Side-chain changes in a nanobody designed against a DJ-1/PfpI protein

The target is a DJ-1/PfpI domain-containing protein from Actinomycetes.

Target sequence: MNTCYLTGGHGAMFDFGGTELAALTARFHDSGRIVSAVCHGPAALLNVTLAQGRPLLENRNVTGYSWPEEEAARREDAVPFDLQDALRKRGANYSHTAKPFQPYVAQYGSMIAGQNPASARPVAEAVVARRTT

Starting nanobody, numbered sequentially along its chain: QVQLQESGGGLVQPGGSLRLSCAASGRSFTILEGSWFRQAPGKEREFVAVAYEFGDRTFYADSVQGRFTVSRDDAKNTVYLQMNSLKPEDTAVYYCAIFTLDDDLDFGSYWGQGTQVTVSS

All structures and shifts in binding described here come from computation, and none has been measured.

The first trial makes two changes in the binder's CDR3, F107L+S109D. The old residues have no assignable contacts, since the starting design cannot be placed reliably on the target. Under this variant, interaction with the target is predicted to be strongly favoured, and it becomes the baseline. Leu107 rests against target Thr7, Val38, Pro117 and Ala120, while Asp109 only grazes target His10. Leucine plausibly suits that largely nonpolar patch, although the two changes cannot be credited separately.

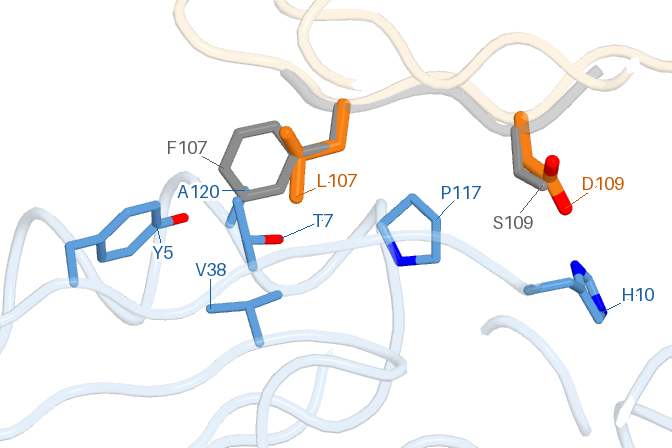
F107L+S109D near target Thr7, His10, Val38, Pro117 and Ala120, with old side chains gray, new ones orange and target residues blue. Here and below, any dashes link polar atoms that lie close in one sampled model; only those that persist from model to model count as bonds in the text.

R57F+F99T replaces binder Arg57 in CDR2, which forms a salt bridge with target Asp15, and Phe99 in CDR3, which lies on target Thr7, Gly8, Gly9 and Cys39. The pair is likely a major setback, and no dependable binding mode emerges. The lost charge, the lost ring or both could be responsible.

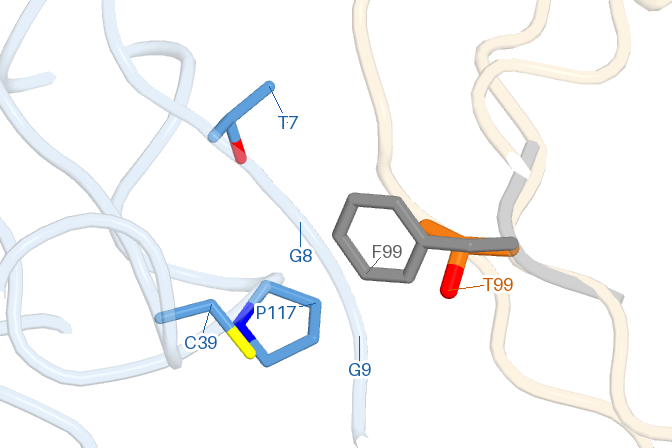
F99T laid onto the earlier design's pose, beside target Thr7, Gly8, Gly9 and Cys39.

D104T alters a CDR3 aspartate that just brushes target Arg121. As a result of this change, predicted affinity is neither appreciably gained nor lost, and the baseline keeps Asp104. Thr104 hydrogen-bonds to target Arg121, including through its backbone, which may merely offset the attraction given up with the negative charge.

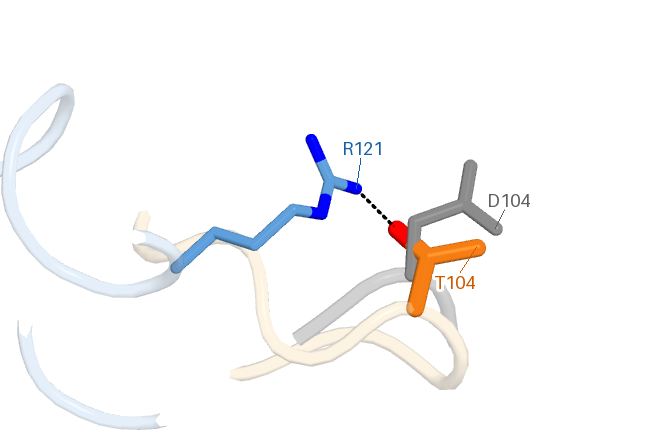
D104T beside target Arg121.

F99D puts a carboxylate where the binder's phenyl ring covers target Thr7, Gly8, Gly9 and Cys39. When it comes to this change, modelled binding gets much worse. The binder has no settled placement, probably because a short, charged group is costly to strip of water and cannot cover the exposed glycine backbone as a large nonpolar one can.

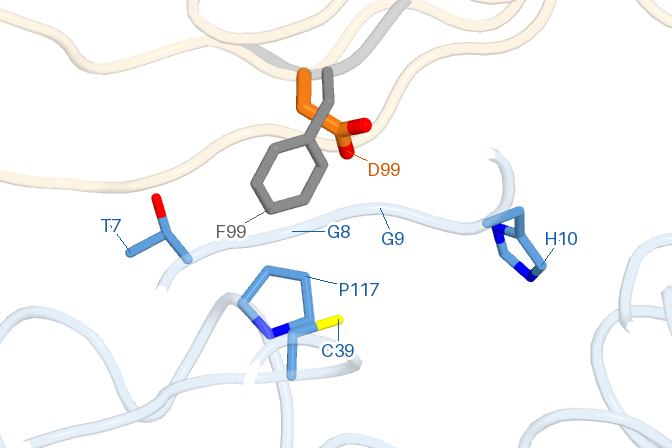
F99D among target Thr7, Gly8, Gly9, His10 and Cys39.

F99L+L107F exchanges two CDR3 side chains: Phe99, on the target's Thr7 to Gly9 loop and Cys39, and Leu107, on target Thr7, Val38, Pro117 and Ala120. What the swap produces is far weaker predicted binding, with no reliable pose. Overall composition is unchanged, so the shape at each site appears to matter beyond hydrophobicity alone.

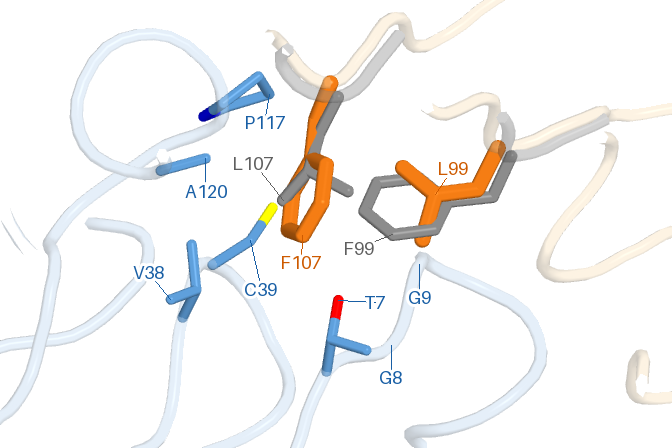
F99L+L107F with target Thr7, Gly8, Gly9, Val38, Cys39, Pro117 and Ala120.

F99P substitutes proline for the same binder ring over the target's glycine loop and Cys39. Under this variant, interaction is expected to be heavily disfavoured. The complex cannot be modelled with confidence; proline presumably lacks the reach of phenylalanine and may also distort the base of CDR3.

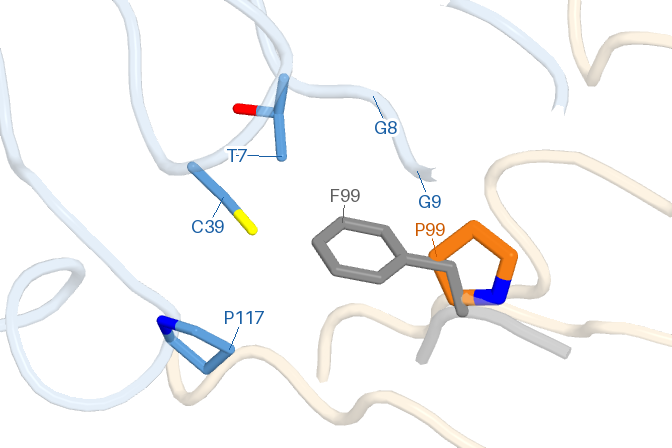
F99P near target Thr7, Gly8, Gly9, Cys39 and Pro117.

E33G+F99T replaces that ring together with Glu33 in CDR1, which lies against target Gly8, Gly9 and Gly11 and hydrogen-bonds to the backbone of Gly9, Gly11 and Ala12. The combination is likely a severe setback, leaving the binder's position uncertain. Glycine has no side chain to accept those bonds, but its effect is confounded with that of the threonine.

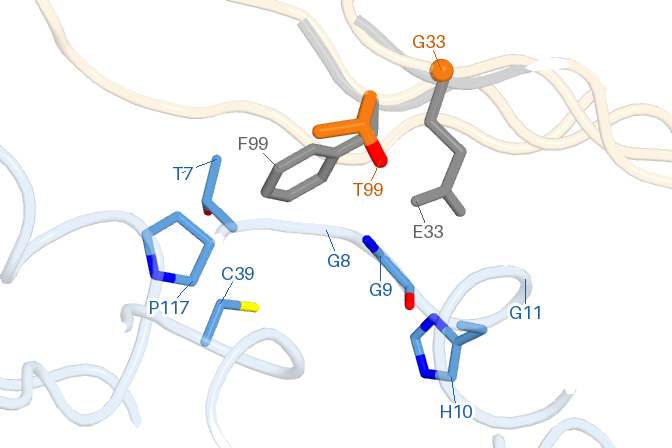
E33G+F99T laid onto the earlier design's pose, with target Thr7 to Gly11 and Cys39.

R57K+L107I changes the binder's salt-bridge partner for target Asp15 and its leucine on target Thr7, Val38, Pro117 and Ala120. As a result, much of the computed affinity is lost, and no clear docking remains. Charge and hydrophobicity are both conserved, suggesting that arginine's forked head group, leucine's branching pattern or both are important.

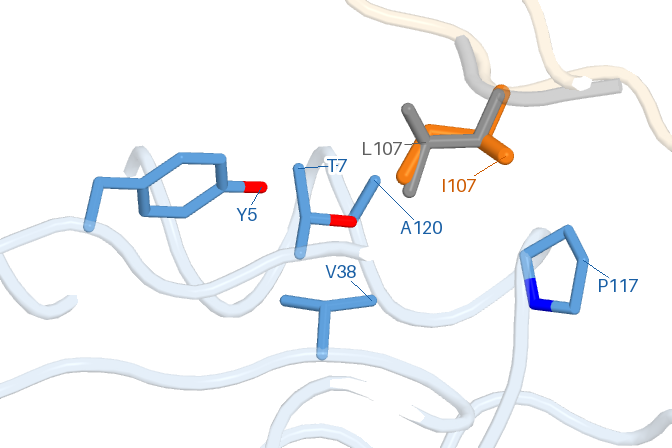
L107I near target Tyr5, Thr7, Val38, Pro117 and Ala120.

F59S concerns a CDR2 phenylalanine that leans on target Phe14 and Asp15. Here, predicted binding gets far worse. No trustworthy pose is found, plausibly because a small polar serine cannot reproduce the contact between two aromatic residues.

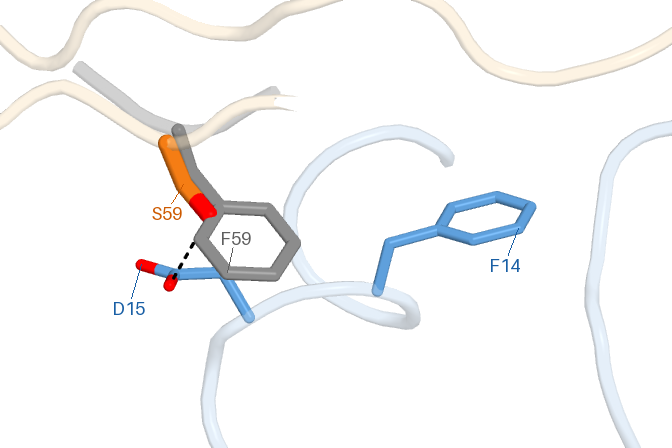
F59S beside target Phe14 and Asp15.

Y52W replaces a CDR2 tyrosine that contacts target Ala12, Asp15 and Phe16 and hydrogen-bonds to Asp15. What it produces is much tighter predicted binding, and it joins F107L+S109D in the baseline. Trp52 keeps a hydrogen bond to target Asp15 while spreading over Gly8, Gly11, Ala12 and Phe16, and binder Arg57 now also packs against Asp15. In exchange, binder Glu33 and Val50 stop packing on target Gly11, and Glu33 loses its bond to the Ala12 backbone. The larger indole seems to repay these losses by covering more of the surface left open by the target's small residues.

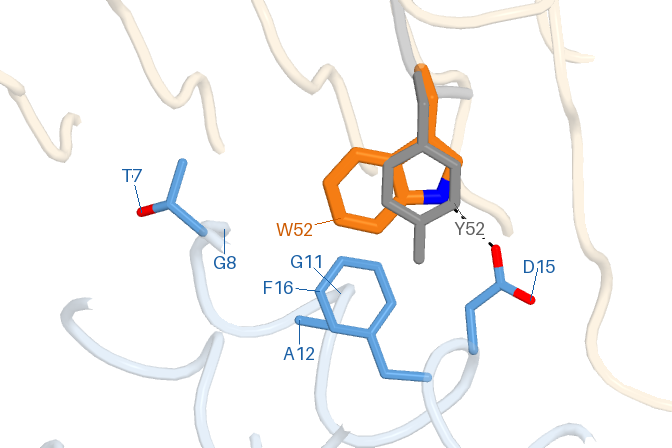
Y52W with target Gly8, Gly11, Ala12, Asp15 and Phe16.

R57H+F99Y alters binder Arg57, paired with target Asp15, and binder Phe99, still on the target's glycine loop and Cys39. Under this variant, interaction is predicted to be strongly disfavoured, and the complex is poorly defined. Histidine is shorter than arginine and mostly neutral, while tyrosine adds a hydroxyl that may be hard to bury; either could explain the result.

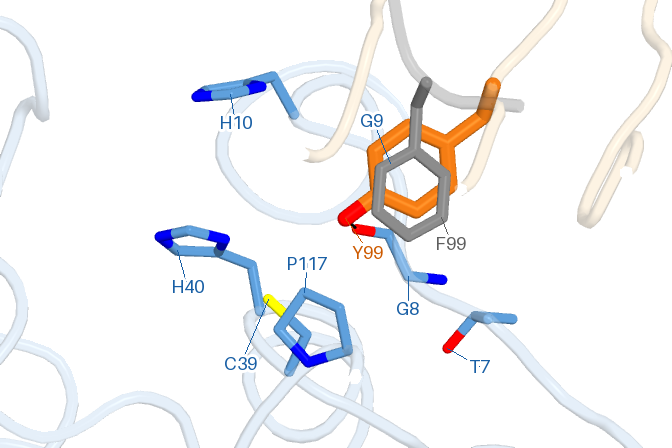
F99Y among target Thr7 to His10, Cys39, His40 and Pro117.

F59Q places an amide where the binder's ring meets target Phe14 and Asp15. It is likely a large setback. Gln59 only skims both residues, and binder Phe54 loses contact with target Phe16. Binder Trp52 shifts its packing from target Gly11 to Asp15, while binder Glu33 regains Gly11. As with serine, a polar side chain appears a poor substitute for the ring.

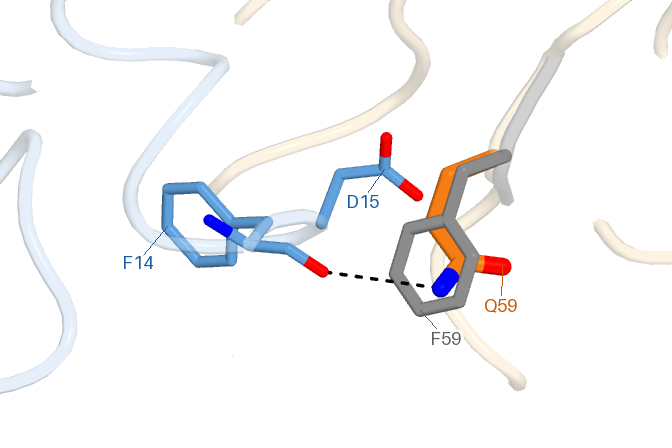
F59Q beside target Phe14 and Asp15.

F54T changes the CDR2 phenylalanine that sits against target Phe16. As a result, a great deal of predicted affinity is lost. Thr54 finds no consistent contact, binder Arg57 stops packing on target Asp15, and binder Asp104 loses a backbone hydrogen bond that it makes to target Arg121 in the current baseline. Threonine is probably too short to replace an aromatic pairing that helps seat the whole binder.

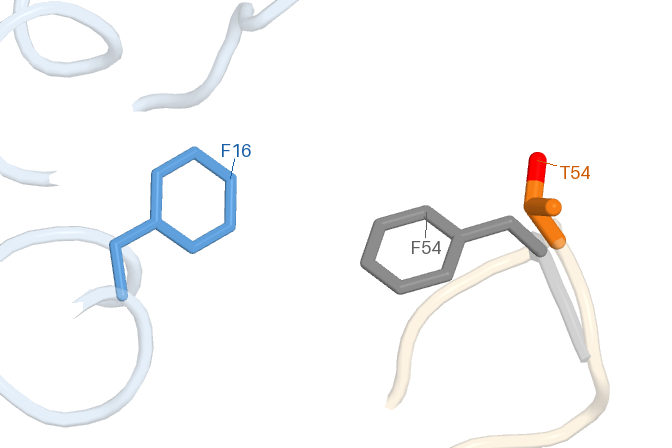
F54T beside target Phe16.

L107V shortens the binder side chain that spans target Thr7, Val38, Pro117 and Ala120. With this change, modelled binding gets much worse. Val107 retains Pro117 and Ala120 but not Thr7 or Val38, and a new contact between binder Val50 and target Asp15 does not compensate. This single change suggests that leucine's reach is needed to cover the whole patch.

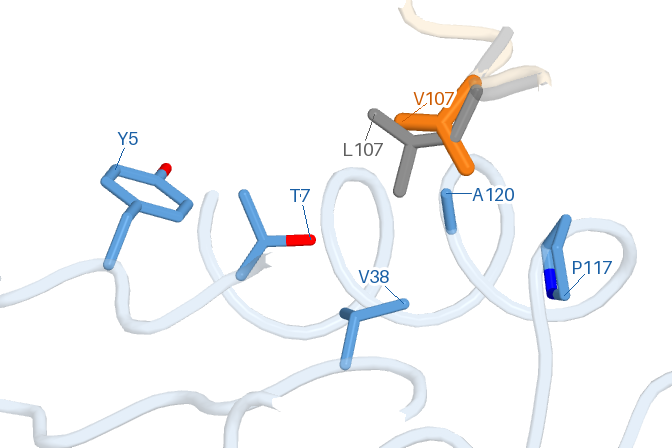
L107V near target Tyr5, Thr7, Val38, Pro117 and Ala120.

W52Y+F99M restores tyrosine in place of binder Trp52, which covers target Gly8, Gly11, Ala12 and Phe16 and bonds to Asp15, and replaces binder Phe99 on the glycine loop and Cys39. What the pair produces is weaker predicted binding. Tyr52 resumes its earlier contacts, and Met99 holds target Gly8, Gly9 and Cys39 but not Thr7. Binder Val50 regains target Gly11, while binder Arg45 loses its bond to the backbone of target Arg74 and binder Arg57 its packing on Asp15. Undoing Y52W could account for the decline, so the long, nonpolar methionine may be tolerated.

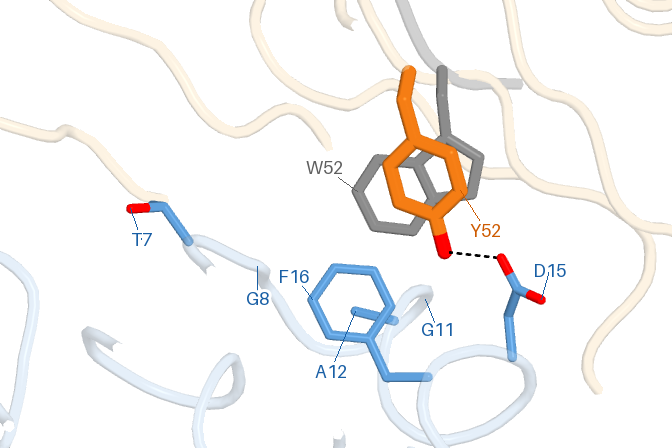
W52Y with target Gly8, Gly11, Ala12, Asp15 and Phe16.

E33N+W52F changes two of the binder's hydrogen-bonding residues: Glu33, linked to the backbone of target Gly9 and Gly11, and Trp52, linked to target Asp15. Under this variant, interaction is expected to be greatly disfavoured, with no reliable arrangement of the two chains. Asparagine is shorter than glutamate and uncharged, and a phenyl ring cannot donate a hydrogen bond, so both links may suffer.

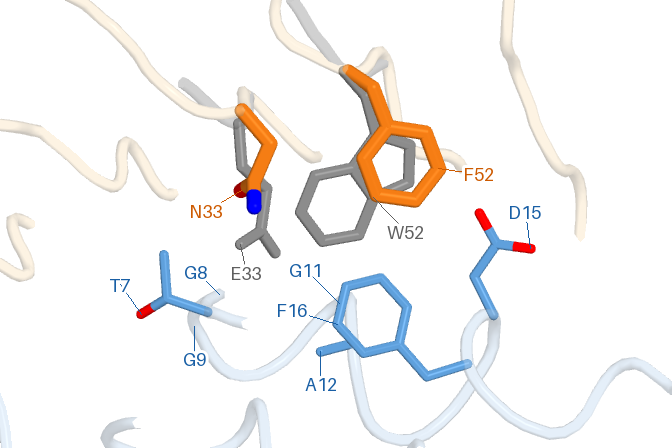
E33N+W52F laid onto the earlier design's pose, near target Gly8, Gly9, Gly11, Ala12, Asp15 and Phe16.

F54G+F99N replaces the binder rings that rest, respectively, on target Phe16 and on the target's glycine loop and Cys39. It is likely a major setback, and the binder cannot be confidently positioned. Lost nonpolar packing is the probable cause, in keeping with the single changes at each site.

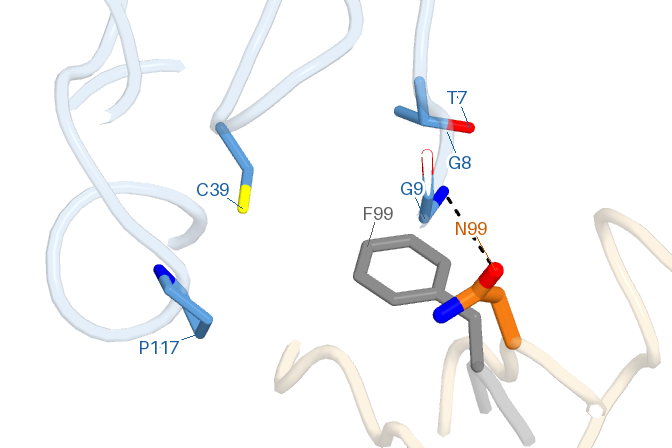
F99N near target Thr7, Gly8, Gly9, Cys39 and Pro117.

The best design overall carries Y52W+F107L+S109D. It is predicted to bind far better than the start, and its interface is modelled with confidence.

Final sequence: QVQLQESGGGLVQPGGSLRLSCAASGRSFTILEGSWFRQAPGKEREFVAVAWEFGDRTFYADSVQGRFTVSRDDAKNTVYLQMNSLKPEDTAVYYCAIFTLDDDLDLGDYWGQGTQVTVSS

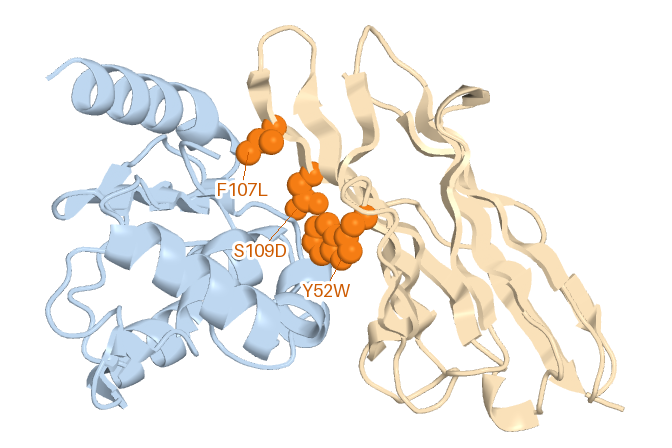
The whole final complex, with the target pale blue, the binder pale orange and the side chains of Y52W+F107L+S109D as orange spheres.

The predictions favour a binder that covers the target's glycine-rich loop and adjoining helix with large hydrophobic side chains. In CDR2 this means tryptophan at 52, which also hydrogen-bonds to target Asp15, and phenylalanines at 54 and 59 against target Phe16 and Phe14. In CDR3 it means phenylalanine at 99 over the glycines and Cys39, with methionine a possible alternative, and leucine at 107 reaching across target Thr7, Val38, Pro117 and Ala120.

Polar contacts accompany this core. Binder Glu33 bonds to the target backbone and Arg57 pairs with target Asp15; both seem worth keeping, though neither is changed alone. Untested support comes from binder Asp106 and Arg45, which form salt bridges with target Arg121 and Asp77, and from the framework aromatics Phe37, Phe47 and Trp111. Binder position 104 accepts aspartate or threonine. The predictions argue against small or polar replacements for the interface phenylalanines, aspartate or proline at 99, and a shorter side chain at 107, and they give no reason to assume that a conservative substitution is harmless.